Tuning a nanobody against the chemotaxis protein CheW

The target is CheW from Mesoaciditogaceae, or possibly one domain of it, a purine-binding chemotaxis protein. The site is mostly beta strands, mixing hydrophobic and acidic side chains, with a short helix and loops alongside. The structures and outcomes here all come from computation and remain unverified by experiment.

Target sequence: MTVKAPEKPFEILGLIINDREYAVDIEMVELIVETPEIAKVPNSKDFLKGVMNLRGRIVPVVDTKKLTKSSGKESNPNSNIVITRIEDNEVGFLVDSVTEVMWVKPDEFDTTLKIDGSSYVKGVIMKGNRLLSFLDLAKIVKDEIDSNI

Starting nanobody: QVQLQESGGGLVQAGGSLRLSCAASGNIVRIIEMGWYRQAPGKERELVASITSDGDTDYADSVKGRFTISRDNAKNTVYLQMNSLKPEDTAVYYCAAMILFPPHADSKKPVWIEYWGQGTQVTVSS

The two are predicted to dock like this:
Amino acid sequence: MTVKAPEKPFEILGLIINDREYAVDIEMVELIVETPEIAKVPNSKDFLKGVMNLRGRIVPVVDTKKLTKSSGKESNPNSNIVITRIEDNEVGFLVDSVTEVMWVKPDEFDTTLKIDGSSYVKGVIMKGNRLLSFLDLAKIVKDEIDSNI
Amino acid sequence: QVQLQESGGGLVQAGGSLRLSCAASGNIVRIIEMGWYRQAPGKERELVASITSDGDTDYADSVKGRFTISRDNAKNTVYLQMNSLKPEDTAVYYCAAMILFPPHADSKKPVWIEYWGQGTQVTVSS
Repeated sequence: MTVKAPEKPFEILGLIINDREYAVDIEMVELIVETPEIAKVPNSKDFLKGVMNLRGRIVPVVDTKKLTKSSGKESNPNSNIVITRIEDNEVGFLVDSVTEVMWVKPDEFDTTLKIDGSSYVKGVIMKGNRLLSFLDLAKIVKDEIDSNI
Repeated sequence: QVQLQESGGGLVQAGGSLRLSCAASGNIVRIIEMGWYRQAPGKERELVASITSDGDTDYADSVKGRFTISRDNAKNTVYLQMNSLKPEDTAVYYCAAMILFPPHADSKKPVWIEYWGQGTQVTVSS
């Protein structure tokens, strides 16, 4: 059971969720916003924080804390939403903060390690002393957004 | 890390004018676009005017010919000259800026981050 490792360096956006470092594929990122008012959707799944109005478009906002099984408080004073486009789906991911853009070499990515055991983490990035869990945003959208339409 | 500070709001009679200012401060690499949005009570926030770093402007139909957006790149400041004000222009006016998120030296794709100001009230009495 082997996730295919990248053969070339790739670029990621670093994130913080409950004091842990995560990474996402920068190619999926359209925009980072400061978290606006989010309108709750009645009877929605707990991972769906709600919807936001992004310049006239209604964008669903995923609460990453519900999907990563991260422990910690739900307070979110200076959070960001990472706006992504994945196979024509525009989806926002609520995170505690964004950190930096970095290049990841193939030997810095290990698909056999998982820190939190989440099915949406496809490996661990080892960058010096830092460990970042690499989130599979495409899988999250496929499993949680498309399957609930 | 970046903050937007609006000023220039207030109370004015219909037919009057106001000039709003918004200054961006902090660790600013590059601002690609700044603009003004407004929100009246019970309504959604809507675009009023925006200006890109190249000087391209966009206006809501309801303000064309009355409002003018301009930018001072040296000061990271945007202005909104509002003339011939109407009671329906009454709203909280928010500044927004789209700013380059700090790139890696070898980055091939820019990442943008959008910041918002706290808002300034504009009230137009009849």

Numbering runs sequentially along each chain rather than following an antibody scheme. The nanobody engages mainly through its CDR3 loop, where F101 rests in a patch around the target's L13 and V98, and the backbones of W112 and E114 pair with the target's I32. Each round mutates the working design, the best so far, and is compared with it.

The first round combines F101S/K108I/W112Y/Y115H, and predicted binding is much weaker. Originally, F101 packs against the target's L13, I32 and V98 through V101, K108 against W103, and Y115 against E34, while W112 makes its backbone bond. The variant has no reliable pose. Serine probably leaves the F101 patch unfilled, but no single mutation can be blamed.

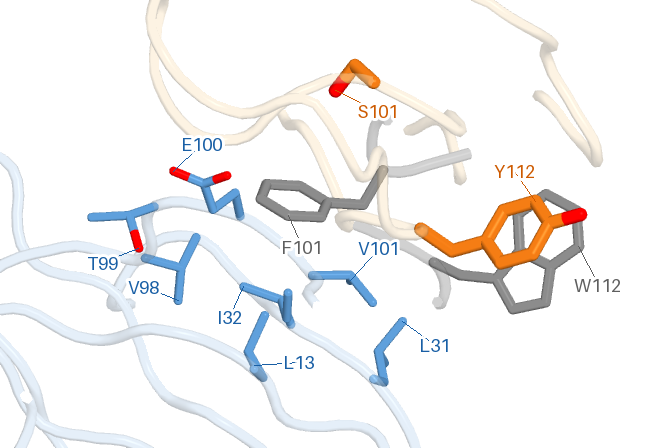
F101S and W112Y laid onto the earlier pose near the target's L13, I32 and V98, with old side chains gray, new ones orange and target residues blue. In every panel, a dashed line is a polar contact in that particular model; the description keeps to bonds found in a majority of the models.

With Y115M alone, predicted binding drops sharply. Tyrosine lies against the target's E34, whereas methionine yields no dependable placement. A flexible chain may be a poor substitute for a flat ring.

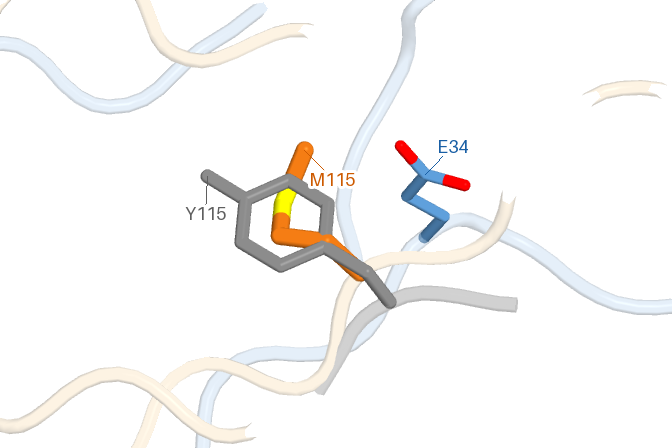
Y115M beside the target's E34.

Y115P also gives much weaker predicted binding. The ring that met E34 is gone and the pose is uncertain. Proline additionally restricts the backbone, which could disturb the neighboring E114's pairing with the target.

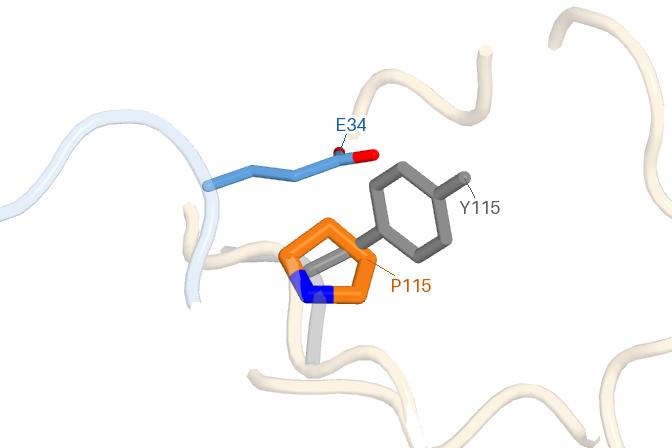
Y115P with the target's E34.

Next comes P102F/D106I/V111Q/Y115V, for which predicted binding is far weaker. Beforehand, P102 grazes the target's V101, D106 packs and hydrogen bonds with W103, V111 covers I26 and I32, and Y115 meets E34. No trustworthy pose emerges. Polar glutamine seems ill suited to two isoleucines, though its effect cannot be separated from the others.

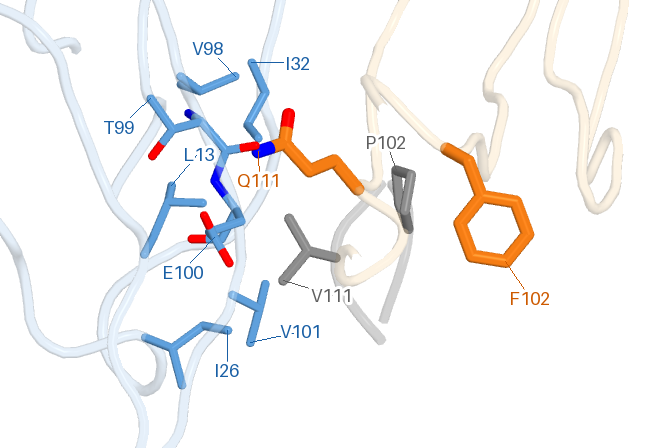
V111Q and P102F laid onto the earlier pose near the target's I26, I32 and V101.

P102I by itself greatly weakens predicted binding and leaves the complex unsettled. The proline's faint contact with the target's V101 hardly explains this, so its role may be to shape the loop.

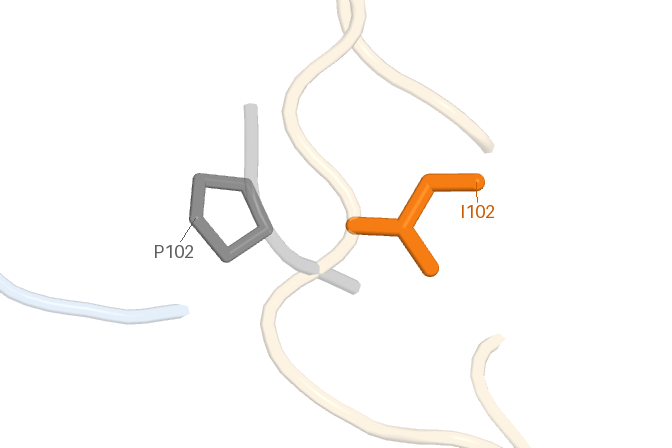
P102I, with no target residue close enough to draw.

For Y115L, predicted binding is again much weaker, with no firm pose to replace the one where tyrosine meets E34. Methionine, proline and leucine have each fared alike, suggesting that hydrophobicity is not enough and that tyrosine's ring or hydroxyl matters.

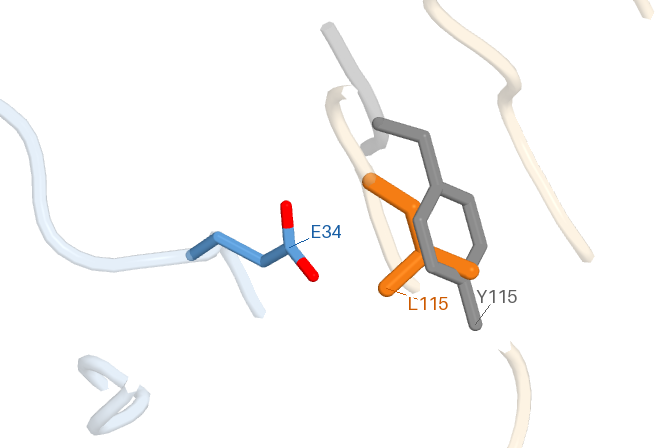
Y115L next to the target's E34.

S107N makes predicted binding weaker. Serine hydrogen bonds to the target's E11, but the larger asparagine finds no lasting contact. F101 also loses the target's I32, and D106 loses its backbone bond to W103, hinting that the loop shifts.

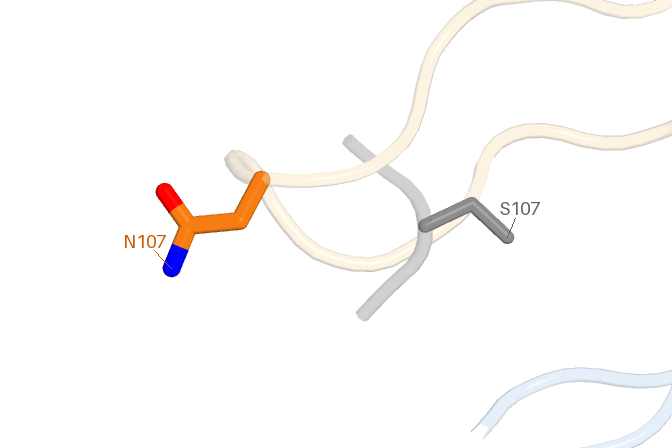
S107N with the old binder laid onto the new pose and no target residue close enough to draw.

D106I leaves predicted binding about the same. Aspartate packs on the target's W103 and bonds to it through the backbone, while isoleucine has no steady partner. F101 loses the target's I32 and V101, and S107 loses E11, but P102 settles on V101 and the K108 backbone picks up E11. These exchanges may cancel out, and the working design keeps D106.

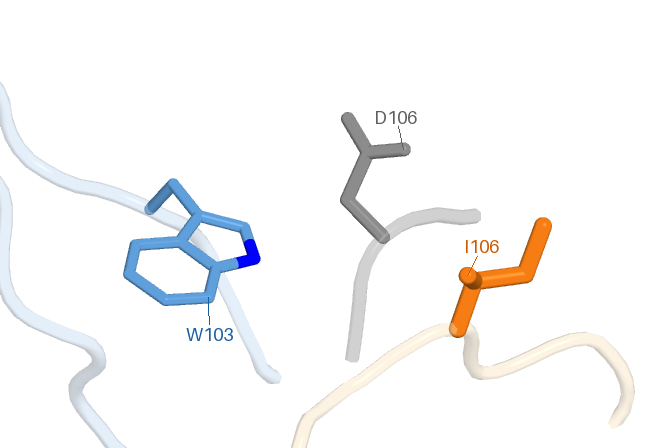
D106I beside the target's W103.

Under F101M, predicted binding falls a long way. Phenylalanine spans the target's L13, I32 and V98 through V101, and methionine gives no credible pose. This patch appears to need a broad, rigid side chain as well as a greasy one.

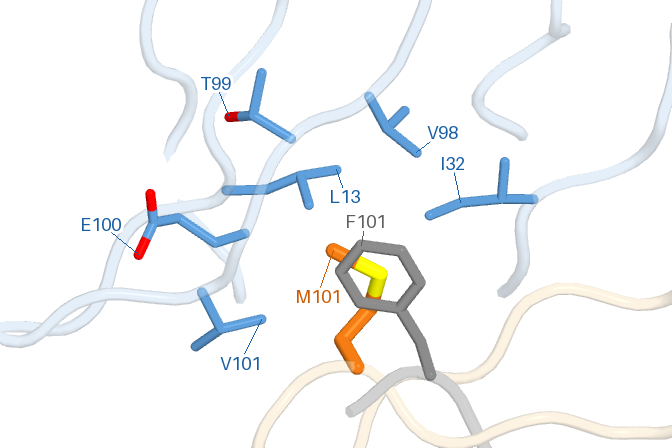
F101M among the target's L13, I32, V98, T99, E100 and V101.

Predicted binding is much weaker with S107G, which cannot be placed with confidence. Glycine removes the hydroxyl that bonds to the target's E11 and adds flexibility. Together with the asparagine result, this suggests that serine's size and reach suit the position.

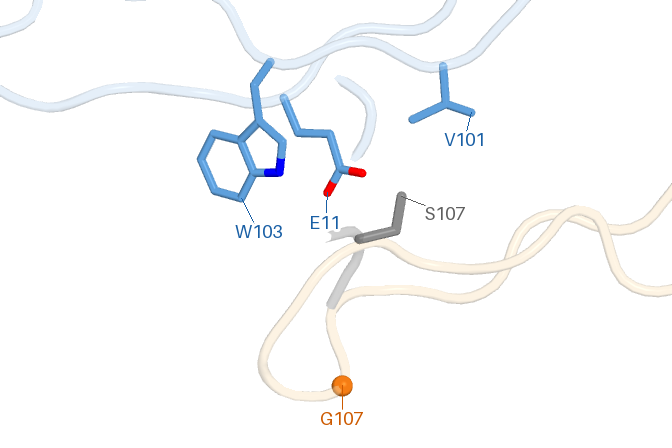
S107G laid onto the earlier pose near the target's E11, V101 and W103.

K109S weakens predicted binding. Lysine hydrogen bonds to the target's backbone at I26, E27 and V29, around the end of the short helix, where exposed carbonyls can welcome a positive charge. Serine, presumably too short for this, only packs on I26. The F101 contact with I32 and the D106 backbone bond to W103 also disappear.

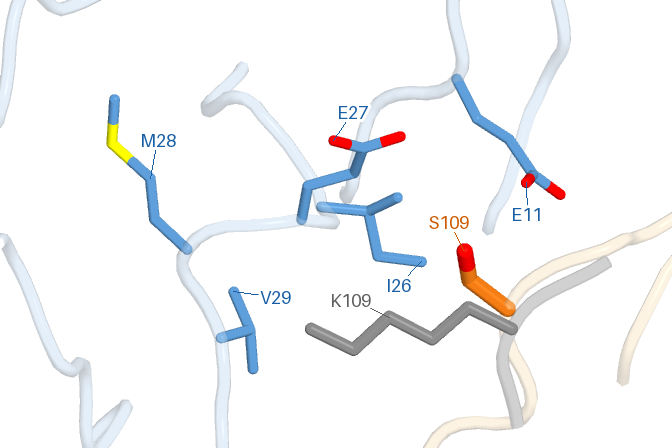
K109S near the target's I26, E27 and V29.

With I113R, predicted binding is stronger. Isoleucine touches only the target's I32, while the longer arginine also reaches V98. Elsewhere, the nanobody's E33 forms a salt bridge with the target's R55, V111 gains V29, and E114 bonds to the backbone of E34. These gains apparently outweigh F101 losing T99 and E100 and D106 losing its backbone bond to W103. I113R enters the working design.

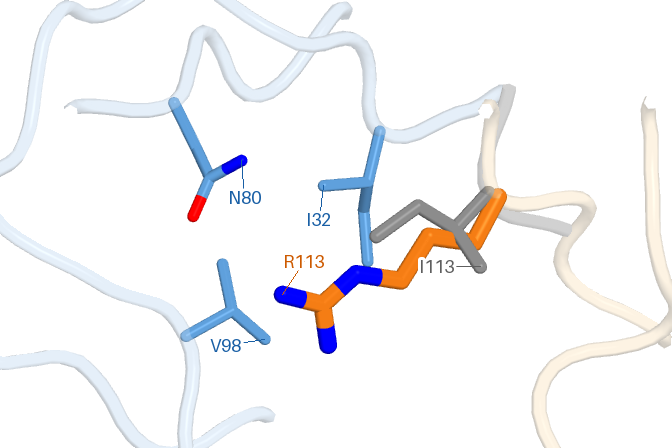
I113R with the target's I32, N80 and V98.

H104P strengthens predicted binding further. In the working design, histidine packs on the target's V101, M102 and W103 and hydrogen bonds to their backbone. Proline keeps the packing without those bonds. F101 regains T99 and E100, and the A105 backbone bonds to W103, although the nanobody's E33 salt bridge and the E114 bond to E34 are lost. Proline may hold the loop in a shape that fits this strand, and it is carried forward.

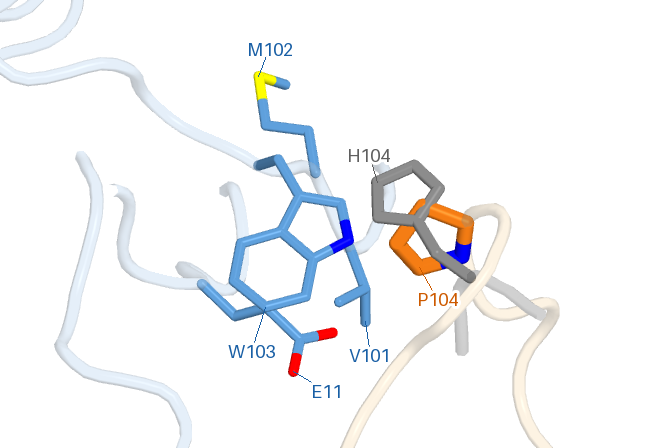
H104P against the target's V101, M102 and W103.

P102L/P104A/A105H/K108V leads to far weaker predicted binding and no convincing pose. Before the change, P102 brushes the target's V101, P104 covers V101 through W103, A105 bonds to W103, and K108 packs on W103 while its backbone bonds to E11. Removing two prolines could loosen the loop, though the other mutations may contribute.

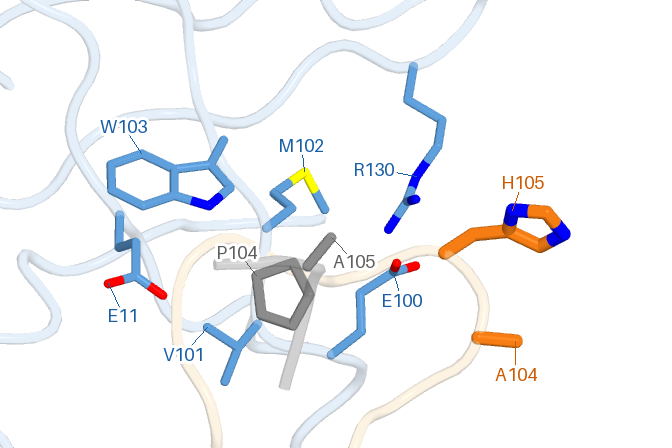
P104A and A105H laid onto the earlier pose near the target's V101, M102 and W103.

For P103Q/A105P/R113F/E114L, predicted binding is stronger. Q103 packs on the target's V101, where proline had no steady contact, and P105 gives up alanine's backbone bond to W103. F113 trades arginine's hydrogen bond to N80 for packing across I32, V33, E34 and N80. L114 keeps the backbone pairing with I32 and the contact with V33, and replaces the R55 salt bridge with packing on L31 and R55.

Nearby, the nanobody's Y37 meets R55, P102 pairs its backbone with the target's V101, and D106 hydrogen bonds to W103. Broader nonpolar coverage is a plausible reason for the gain, but none of the mutations is tested alone. All four join the working design.

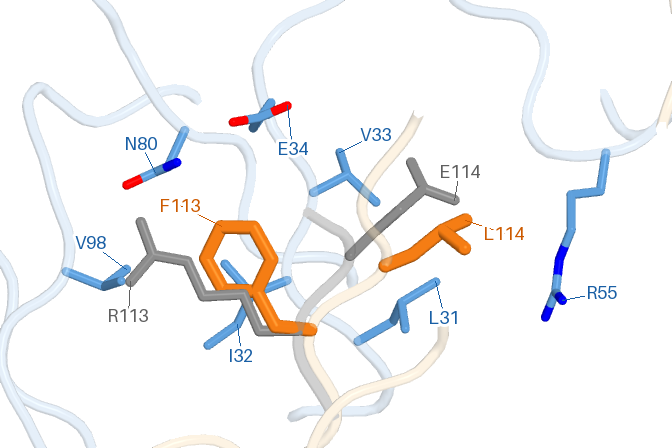
E114L and R113F near the target's L31, I32, V33, E34, R55 and N80.

K108Q brings no clear change in predicted binding. Both residues bond through their backbone to the target's E11. Glutamine exchanges lysine's packing on W103 for packing on E11 and I26 and a hydrogen bond to E27. The trade seems even, and K108 stays.

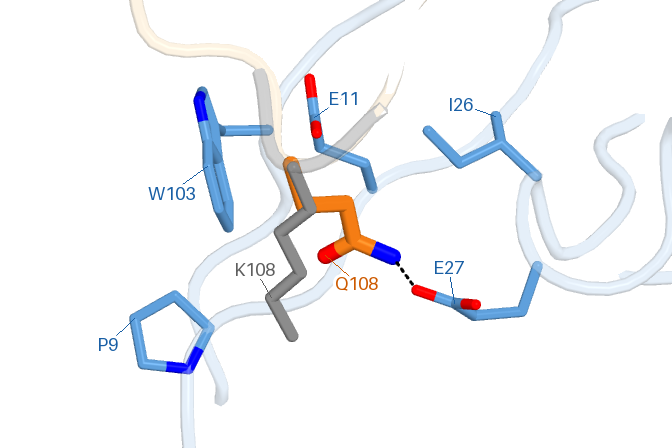
K108Q among the target's E11, I26, E27 and W103.

The best design overall carries P103Q/H104P/A105P/I113F/E114L relative to the start. Its predicted binding is much stronger than the starting nanobody's, and its interface is modelled with confidence.

Final nanobody: QVQLQESGGGLVQAGGSLRLSCAASGNIVRIIEMGWYRQAPGKERELVASITSDGDTDYADSVKGRFTISRDNAKNTVYLQMNSLKPEDTAVYYCAAMILFPQPPDSKKPVWFLYWGQGTQVTVSS

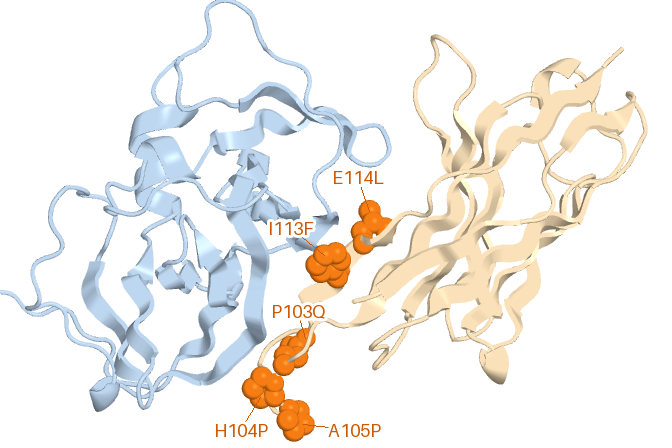
The final complex, with the target pale blue, the nanobody pale orange and the side chains that differ from the start as orange spheres.

The predictions favor a CDR3 that follows the target's strands and covers their hydrophobic faces. On the nanobody, that means phenylalanine at 101 for the patch around the target's L13, I32 and V98, and backbone pairing from 112 and 114 to I32. Nonpolar side chains at 113 and 114 suit the surface around the target's L31 through E34, at least within the combination tried. Prolines at 102 and 104 appear to fit the loop to the target's V101 through W103.

The favored polar anchors are a small hydroxyl at 107 for the target's E11 and a long, positive side chain at 109 for the backbone around I26 through V29. Tyrosine at 115 is worth keeping, although it shows no steady target contact in the final model. Positions 106 and 108 each tolerate the one substitution tried alone. The models argue against aliphatic replacements at 101 or 115, isoleucine at 102, glycine or asparagine at 107, and shortening the lysine at 109.